# Designing a nanobody against a CPXCG motif protein

The target is a bacterial cysteine-rich protein containing a CPXCG motif, and the binder is a nanobody (VHH) of 122 residues.

Target sequence: MMILEERSIDCPYCGELIGISIDPSTGNDAYVEDCQVCCRPIVFHLSTDPDGGIVDLVVRRENE

Starting nanobody: QLQLVESGGGLVQAGGSLRLSCTASGFTANMGWFRQGPGKEREFVASITDYGGTTYYADSVKGRFTISRDNAKNTLYLQMNSLKSEDTAVYYCATSSRRRLTRLKENYVDYWGKGTRVTVSS

In silico complex, binder last:
């Protein structure tokens, strides 16, 4: 049983639409996943509220 | 199912050294060590990120403990030098499956080891 939320984003490097998994139970979080298309490292910043809802997801290149 | 096996604990005199190991049975991203002393809450000791290899230490161990990992062996190490009686605890290996950029927080931990006991005598 998956507790992850699935979303799509545009890769900040190659522009391809890629699928990602978000775990809102972690609280605020910062992590890296490689783009499935161009293999470059995408930096994610997840913000959550105290009830565990997703407030924001910021997607950046490694050096931004 | 990921398994974490710690080793290297034991009895040591104050001022001595020990090296803990933790071998993972599969993929891990961030790894770290927590410890729980008698009658105390479990506390962060050290962690190392997967991306960038950044290390973090609790103030109480900084300068005395060194965390490292060998990705070819799926093994995490903790070199403990200048041990003090307050370092007496069960030490737990901990991992996150996501490649986080910050120190390993307890609520990020996906898998825990069973722990290895370290006793520092004076």
């Amino acid at each position: 049983m998956m507790i992850l939320e699935e979303r799509s984003i545009d890769c900040p490097y190659c522009g391809e639409l890629i699928g990602i998994s978000i775990d809102p139970s972690t609280g605020n979080d910062a992590y890296v996943e490689d783009c499935q298309v161009c293999c470059r490292p995408i930096v994610f910043h997840l913000s959550t509220d105290p009830d565990g809802g997703i407030v924001d997801l910021v997607v950046r290149r490694e050096n931004e | 199912q990921l398994q974490l096996v710690e080793s290297g604990g034991g009895l040591v005199q104050a001022g001595g050294s020990l090296r803990l190991s933790c071998t993972a049975s599969g993929f891990t991203a961030n790894m770290g060590w927590f410890r729980q002393g008698p009658g105390k809450e479990r506390e962060f000791v050290a962690s190392i990120t997967d991306y960038g290899g950044t290390t973090y230490y609790a103030d109480s161990v900084k300068g005395r403990f060194t965390i490292s990992r060998d990705n070819a062996k799926n093994t995490l190490y903790l070199q403990m030098n200048s041990l003090k009686s307050e370092d007496t605890a069960v030490y737990y290996c901990a991992t996150s499956s996501r490649r986080r950029l910050t120190r390993l927080k307890e609520n990020y931990v996906d898998y825990w080891g069973k722990g290895t006991r370290v006793t520092v005598s004076s």

The site consists mostly of strands, centred on target residues Asp29 to Asp34. Here Ala30, Tyr31, Val32 and nearby Pro41 offer packing surface, while Asp29, Glu33, Asp34 and the loop residue Glu62 supply negative charge. Thr26 lies in a helical segment.

In the starting nanobody, numbered sequentially along the chain, Arg98, Arg99 and Arg100 form salt bridges with target Glu33, Asp34 and Asp29, respectively. Binder Arg99 and Leu101 make backbone hydrogen bonds to the central strand, and binder Tyr51 rests against target Val32, Pro41 and Glu62.

All structures and outcomes here are computed predictions, not measurements. Each trial makes one swap in the template, meaning the best design so far.

## 1. Leu101Phe

Leu101Phe is predicted to be unfavorable for binding. Binder Leu101 packs against target Ala30, Tyr31 and Val32, and its backbone hydrogen-bonds to that of Ala30. With phenylalanine, the nanobody cannot be placed reliably, so its contacts are unknown. The rigid ring may fit poorly despite being hydrophobic.

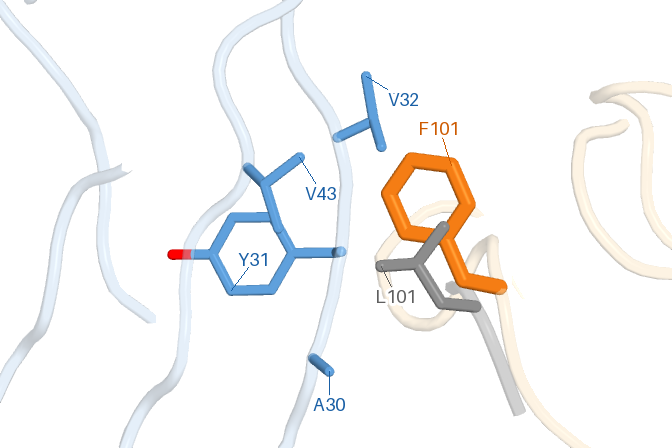
Leu101Phe overlaid on the template's pose, with the old side chain gray, the new one orange, and target Ala30, Tyr31, Val32 and Val43 blue. In every panel, a dashed line is a polar contact in that particular model; a bond that most other predictions lack is treated as absent in the text.

## 2. Arg98Asn

Relative to the template, Arg98Asn is predicted to disfavor complex formation. Arginine pairs with target Glu33, lies against Tyr31 and hydrogen-bonds to the Ser21 backbone. The variant has no dependable modelled position. Short, neutral asparagine cannot form the salt bridge and probably cannot span these partners.

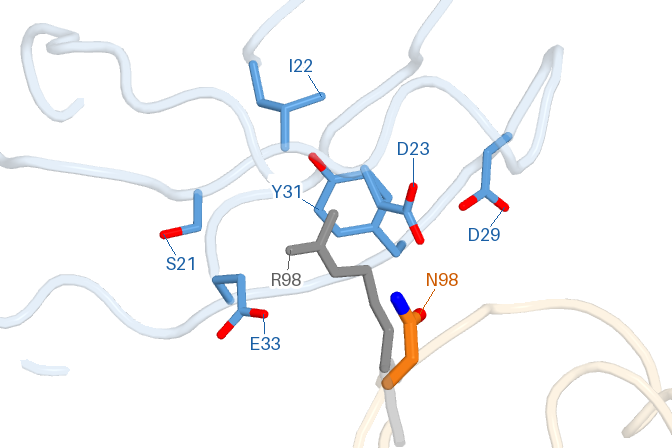
Arg98Asn with target Ser21, Tyr31 and Glu33.

## 3. Leu101Met

Predicted affinity after Leu101Met is reduced. Leucine's packing along target Ala30 to Val32 gives way to an uncertain arrangement. Methionine is also nonpolar, but unbranched and more flexible, which suggests that shape matters here.

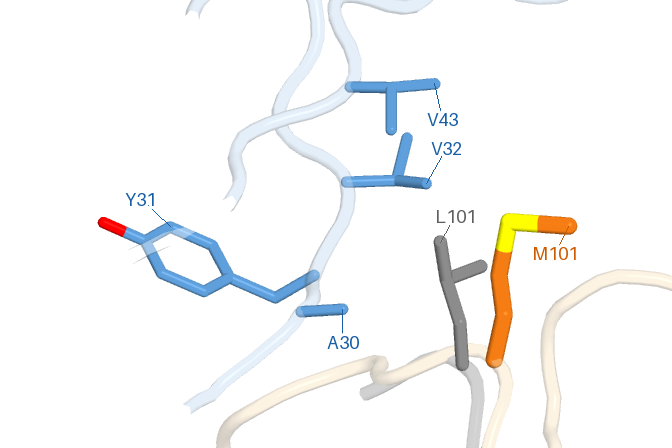
Leu101Met overlaid on the template's pose, beside target Ala30, Tyr31 and Val32.

## 4. Leu101Gln

Leu101Gln is computed to be unfavorable. No clear binding mode emerges. Glutamine would bring a polar amide to the surface that leucine covers at target Ala30, Tyr31 and Val32, where shedding water may be costly.

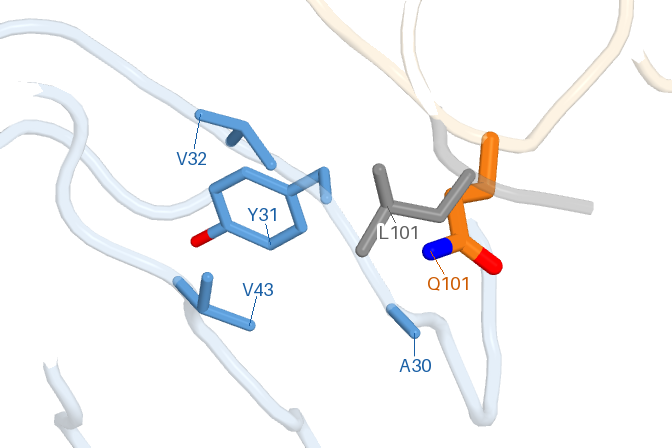
Leu101Gln with target Ala30, Tyr31, Val32 and Val43.

## 5. Tyr108Pro

Compared with the template, Tyr108Pro seems to disfavor the modelled complex. Tyrosine only grazes target Thr26, Asn28 and Asp29, and the variant's placement is uncertain, so the contacts explain little. Proline may distort the binding loop by restricting its backbone.

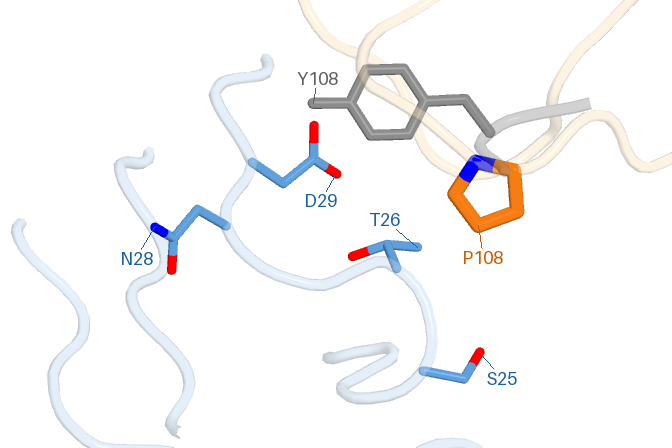
Tyr108Pro overlaid on the template's pose, near target Thr26, Asn28 and Asp29.

## 6. Gly52Arg

Expected affinity after Gly52Arg is about unchanged. Glycine has no consistent contact with the target, whereas arginine forms a salt bridge with target Glu62. The cost of desolvating and ordering a long side chain may cancel that attraction. The swap is not carried forward.

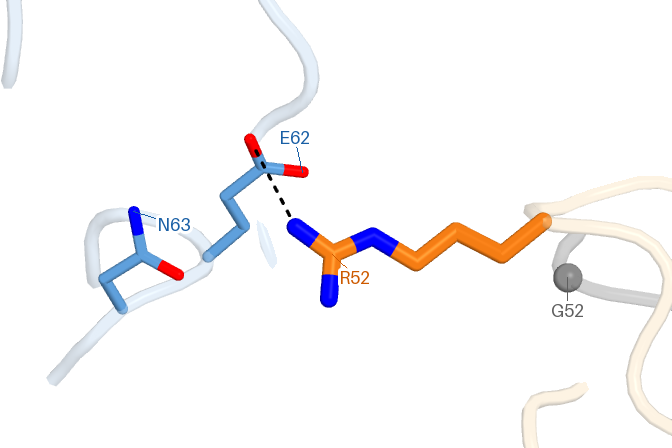
Gly52Arg with target Glu62 and Asn63.

## 7. Arg99His

For Arg99His, the prediction is unfavorable. Arginine forms a salt bridge with target Asp34, while its backbone hydrogen-bonds to that of Val32. The variant cannot be positioned with confidence. Histidine, shorter and mostly neutral, is probably a poor substitute in that charge pair.

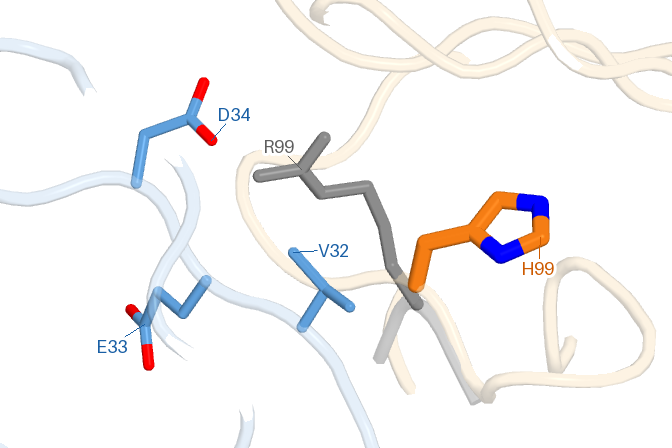
Arg99His with target Val32, Glu33 and Asp34.

## 8. Arg99Asn

Relative to the template, Arg99Asn is expected to hinder complex formation. Its contacts are unresolved. Asparagine can donate hydrogen bonds but lacks arginine's charge and reach toward target Asp34, so polarity alone appears insufficient.

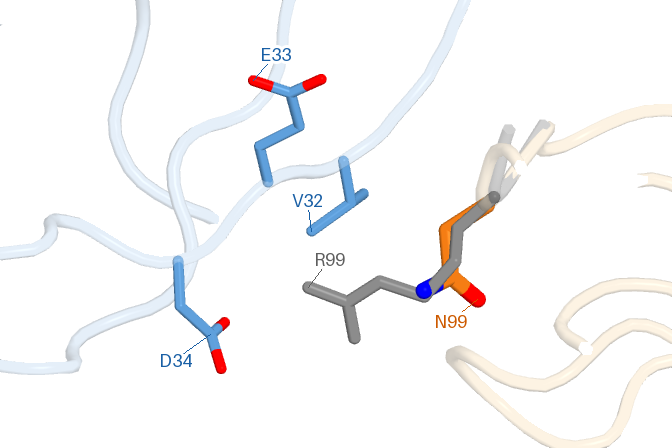
Arg99Asn beside target Val32, Glu33 and Asp34.

## 9. Leu101Thr

Modelled affinity falls after Leu101Thr. The variant yields no trustworthy arrangement. Threonine generally suits strands, but it is smaller and more polar than leucine and probably covers target Ala30, Tyr31 and Val32 less well.

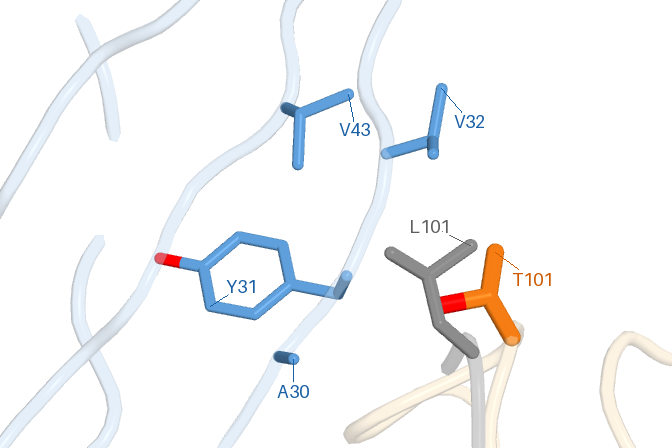
Leu101Thr overlaid on the template's pose, beside target Ala30, Tyr31 and Val32.

## 10. Arg99Phe

Arg99Phe is predicted to be unfavorable. It removes the charge that pairs with target Asp34 and leaves the binding geometry in doubt. Aromatic bulk apparently cannot compensate at this acidic spot.

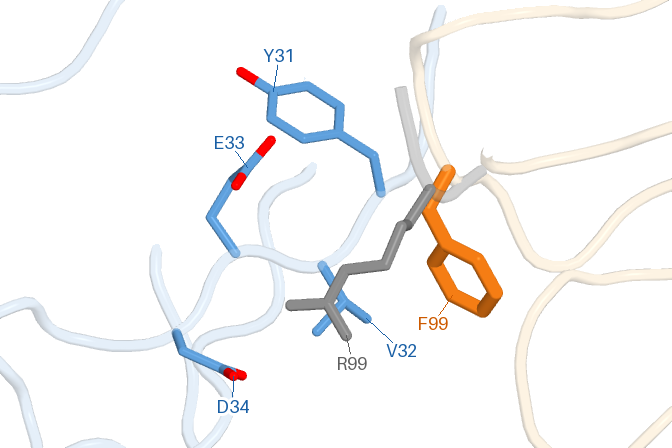
Arg99Phe overlaid on the template's pose, with target Tyr31 to Asp34.

## 11. Arg99Gln

Against the template, Arg99Gln is computed to disfavor association. No reliable placement is found. Glutamine reaches farther than asparagine but is still neutral, which supports the inference that the salt bridge to target Asp34 matters.

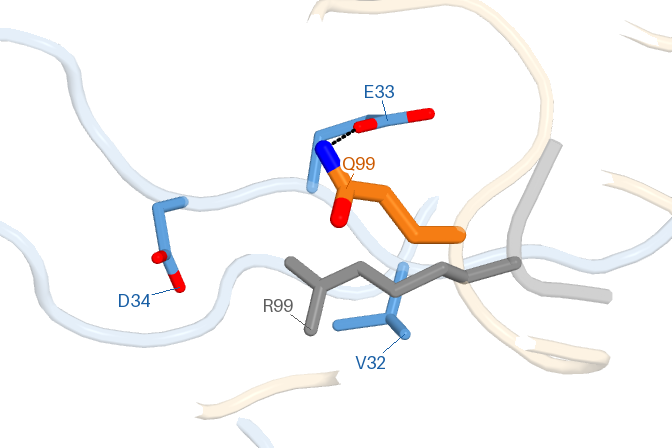
Arg99Gln with target Val32, Glu33 and Asp34.

## 12. Arg99Val

Predicted affinity after Arg99Val is lower. Valine favors strand geometry and could in principle keep the backbone bond to target Val32, although its modelled contacts are uncertain. Like the other replacements here, it offers Asp34 no firm positive charge.

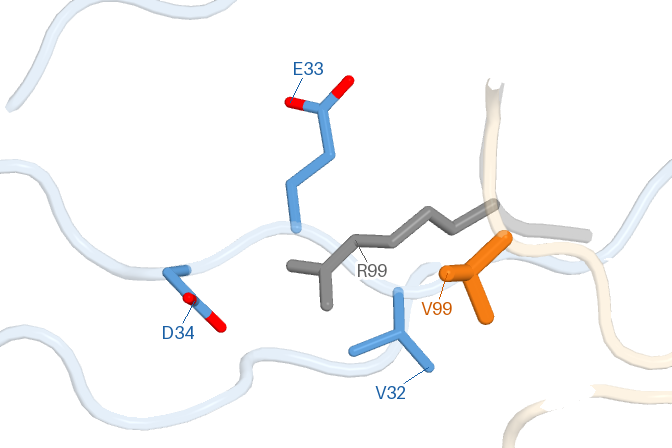
Arg99Val beside target Val32, Glu33 and Asp34.

## 13. Leu101Lys

The computed effect of Leu101Lys is unfavorable. The variant settles into no convincing position. Although the target is acidic, leucine's patch at target Ala30 to Val32 is largely nonpolar and probably suits a flexible, charged side chain poorly. The starting design remains the template.

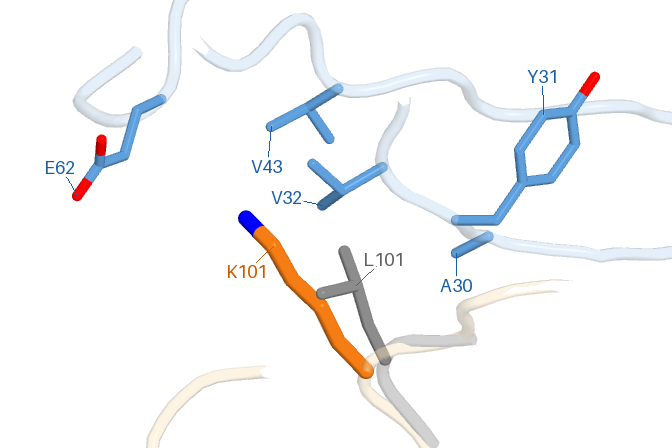
Leu101Lys overlaid on the template's pose, with target Ala30, Tyr31, Val32 and Glu62.

## 14. Arg100His

Relative to the template, Arg100His is predicted to favor complex formation strongly. Arginine packs against target Asp29 and forms a salt bridge with it, whereas histidine makes a hydrogen bond. Binder Tyr108 also gains packing and a hydrogen bond with Asp29. The compact histidine may let tyrosine settle closer, showing how a swap can act through a neighbour. This variant becomes the template.

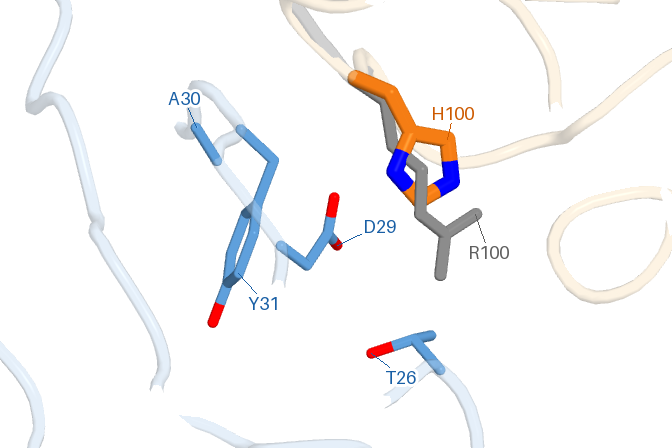
Arg100His with target Thr26, Asp29, Ala30 and Tyr31.

## 15. Tyr108Asp

Expected affinity after Tyr108Asp is reduced. In the template, tyrosine lies against target Thr26 and Asp29 and hydrogen-bonds to the latter. Aspartate instead puts a negative charge near Asp29, and binder Asn107 loses its hydrogen bond to the Thr26 backbone. Repulsion and lost packing probably both contribute.

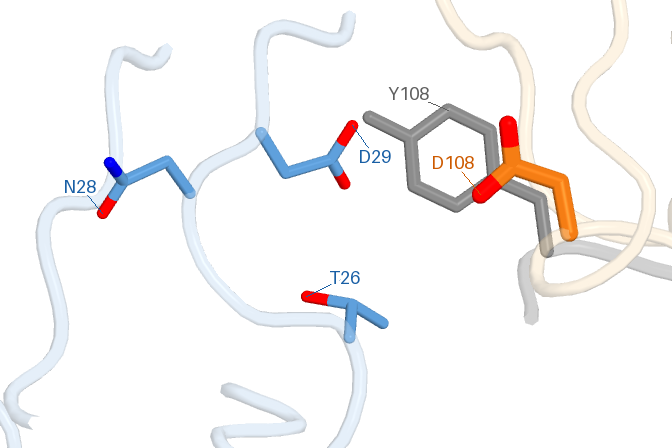
Tyr108Asp with target Thr26, Asn28 and Asp29.

## 16. Arg98Gly

Arg98Gly is predicted to be highly unfavorable. It deletes the side chain that packs against target Tyr31 and pairs with Glu33, and the complex becomes poorly defined. Glycine's flexibility may also loosen the loop.

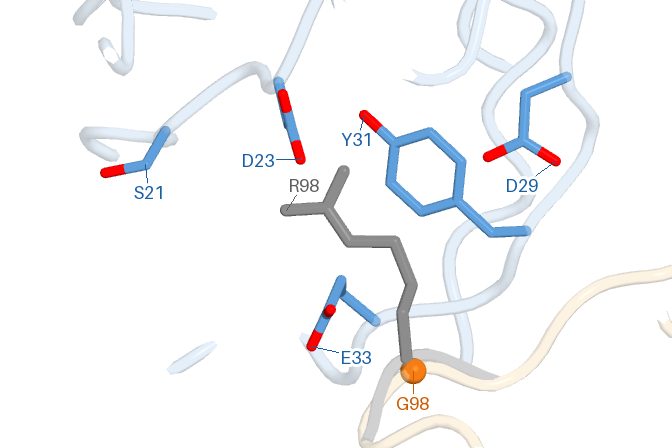
Arg98Gly overlaid on the template's pose, with target Ser21, Tyr31 and Glu33.

## 17. His100Lys

Compared with the template, His100Lys seems to disfavor the modelled complex strongly. Histidine hydrogen-bonds to target Asp29, while lysine's contacts cannot be assigned. Both arginine and lysine fare far worse than histidine, suggesting that compact shape and bonding geometry outweigh positive charge here.

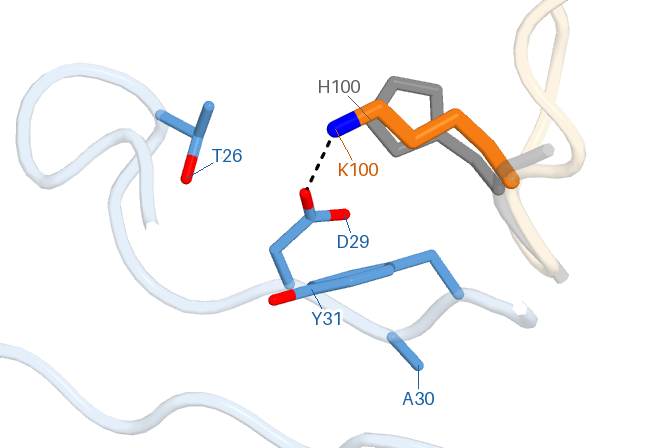
His100Lys with target Thr26, Asp29, Ala30 and Tyr31.

## 18. Arg98His

Computed affinity drops sharply after Arg98His. The nanobody's placement is again unreliable. Histidine probably lacks the length and charge to lie along target Tyr31 while pairing with Glu33. A swap that helps beside one carboxylate need not help beside another.

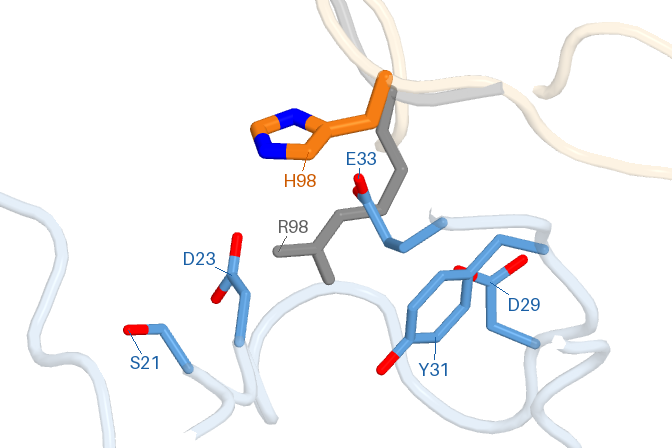
Arg98His overlaid on the template's pose, with target Ser21, Tyr31 and Glu33.

## 19. Tyr108Phe

Tyr108Phe is predicted to be favorable. Removing the hydroxyl ends the hydrogen bond to target Asp29, but the ring still packs against Thr26 and Asp29. The ring therefore seems to be the useful part, although the contacts do not explain the gain. The swap is kept.

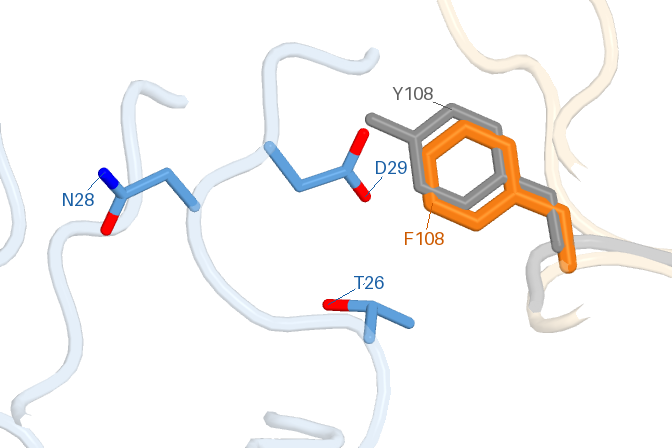
Tyr108Phe with target Thr26, Asn28 and Asp29.

## The resulting design

The best design carries Arg100His and Tyr108Phe. It is predicted to bind far better than the starting nanobody, with moderate confidence in the modelled interface.

Final sequence: QLQLVESGGGLVQAGGSLRLSCTASGFTANMGWFRQGPGKEREFVASITDYGGTTYYADSVKGRFTISRDNAKNTLYLQMNSLKSEDTAVYYCATSSRRHLTRLKENFVDYWGKGTRVTVSS

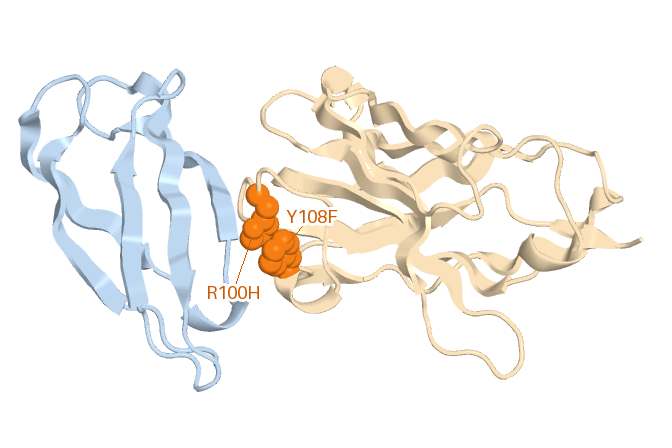
The whole final complex, with the target pale blue, the binder pale orange, and the side chains changed by Arg100His and Tyr108Phe as orange spheres.

## What this target wants from a binder

The predictions favor a binder loop whose backbone, at positions 99 and 101, pairs with target Val32 and Ala30. They favor long, positive arginines at 98 and 99 to reach target Glu33 and Asp34, and leucine at 101 to cover target Ala30 to Val32.

Around target Asp29 and Thr26, they favor a compact, hydrogen-bonding histidine at 100 and an aromatic ring at 108, preferably phenylalanine, which is tested only alongside His100. Binder Tyr51 and Asn107 also contact the target, but neither is varied, so their importance is unknown.

The predictions argue against shortening or neutralizing binder residues 98 and 99, placing long cationic side chains at 100, replacing Leu101 even with methionine or phenylalanine, and putting proline or aspartate at 108. An extra salt bridge from position 52 brings no clear predicted gain, so even on this acidic target, positive charge appears to help only in particular places.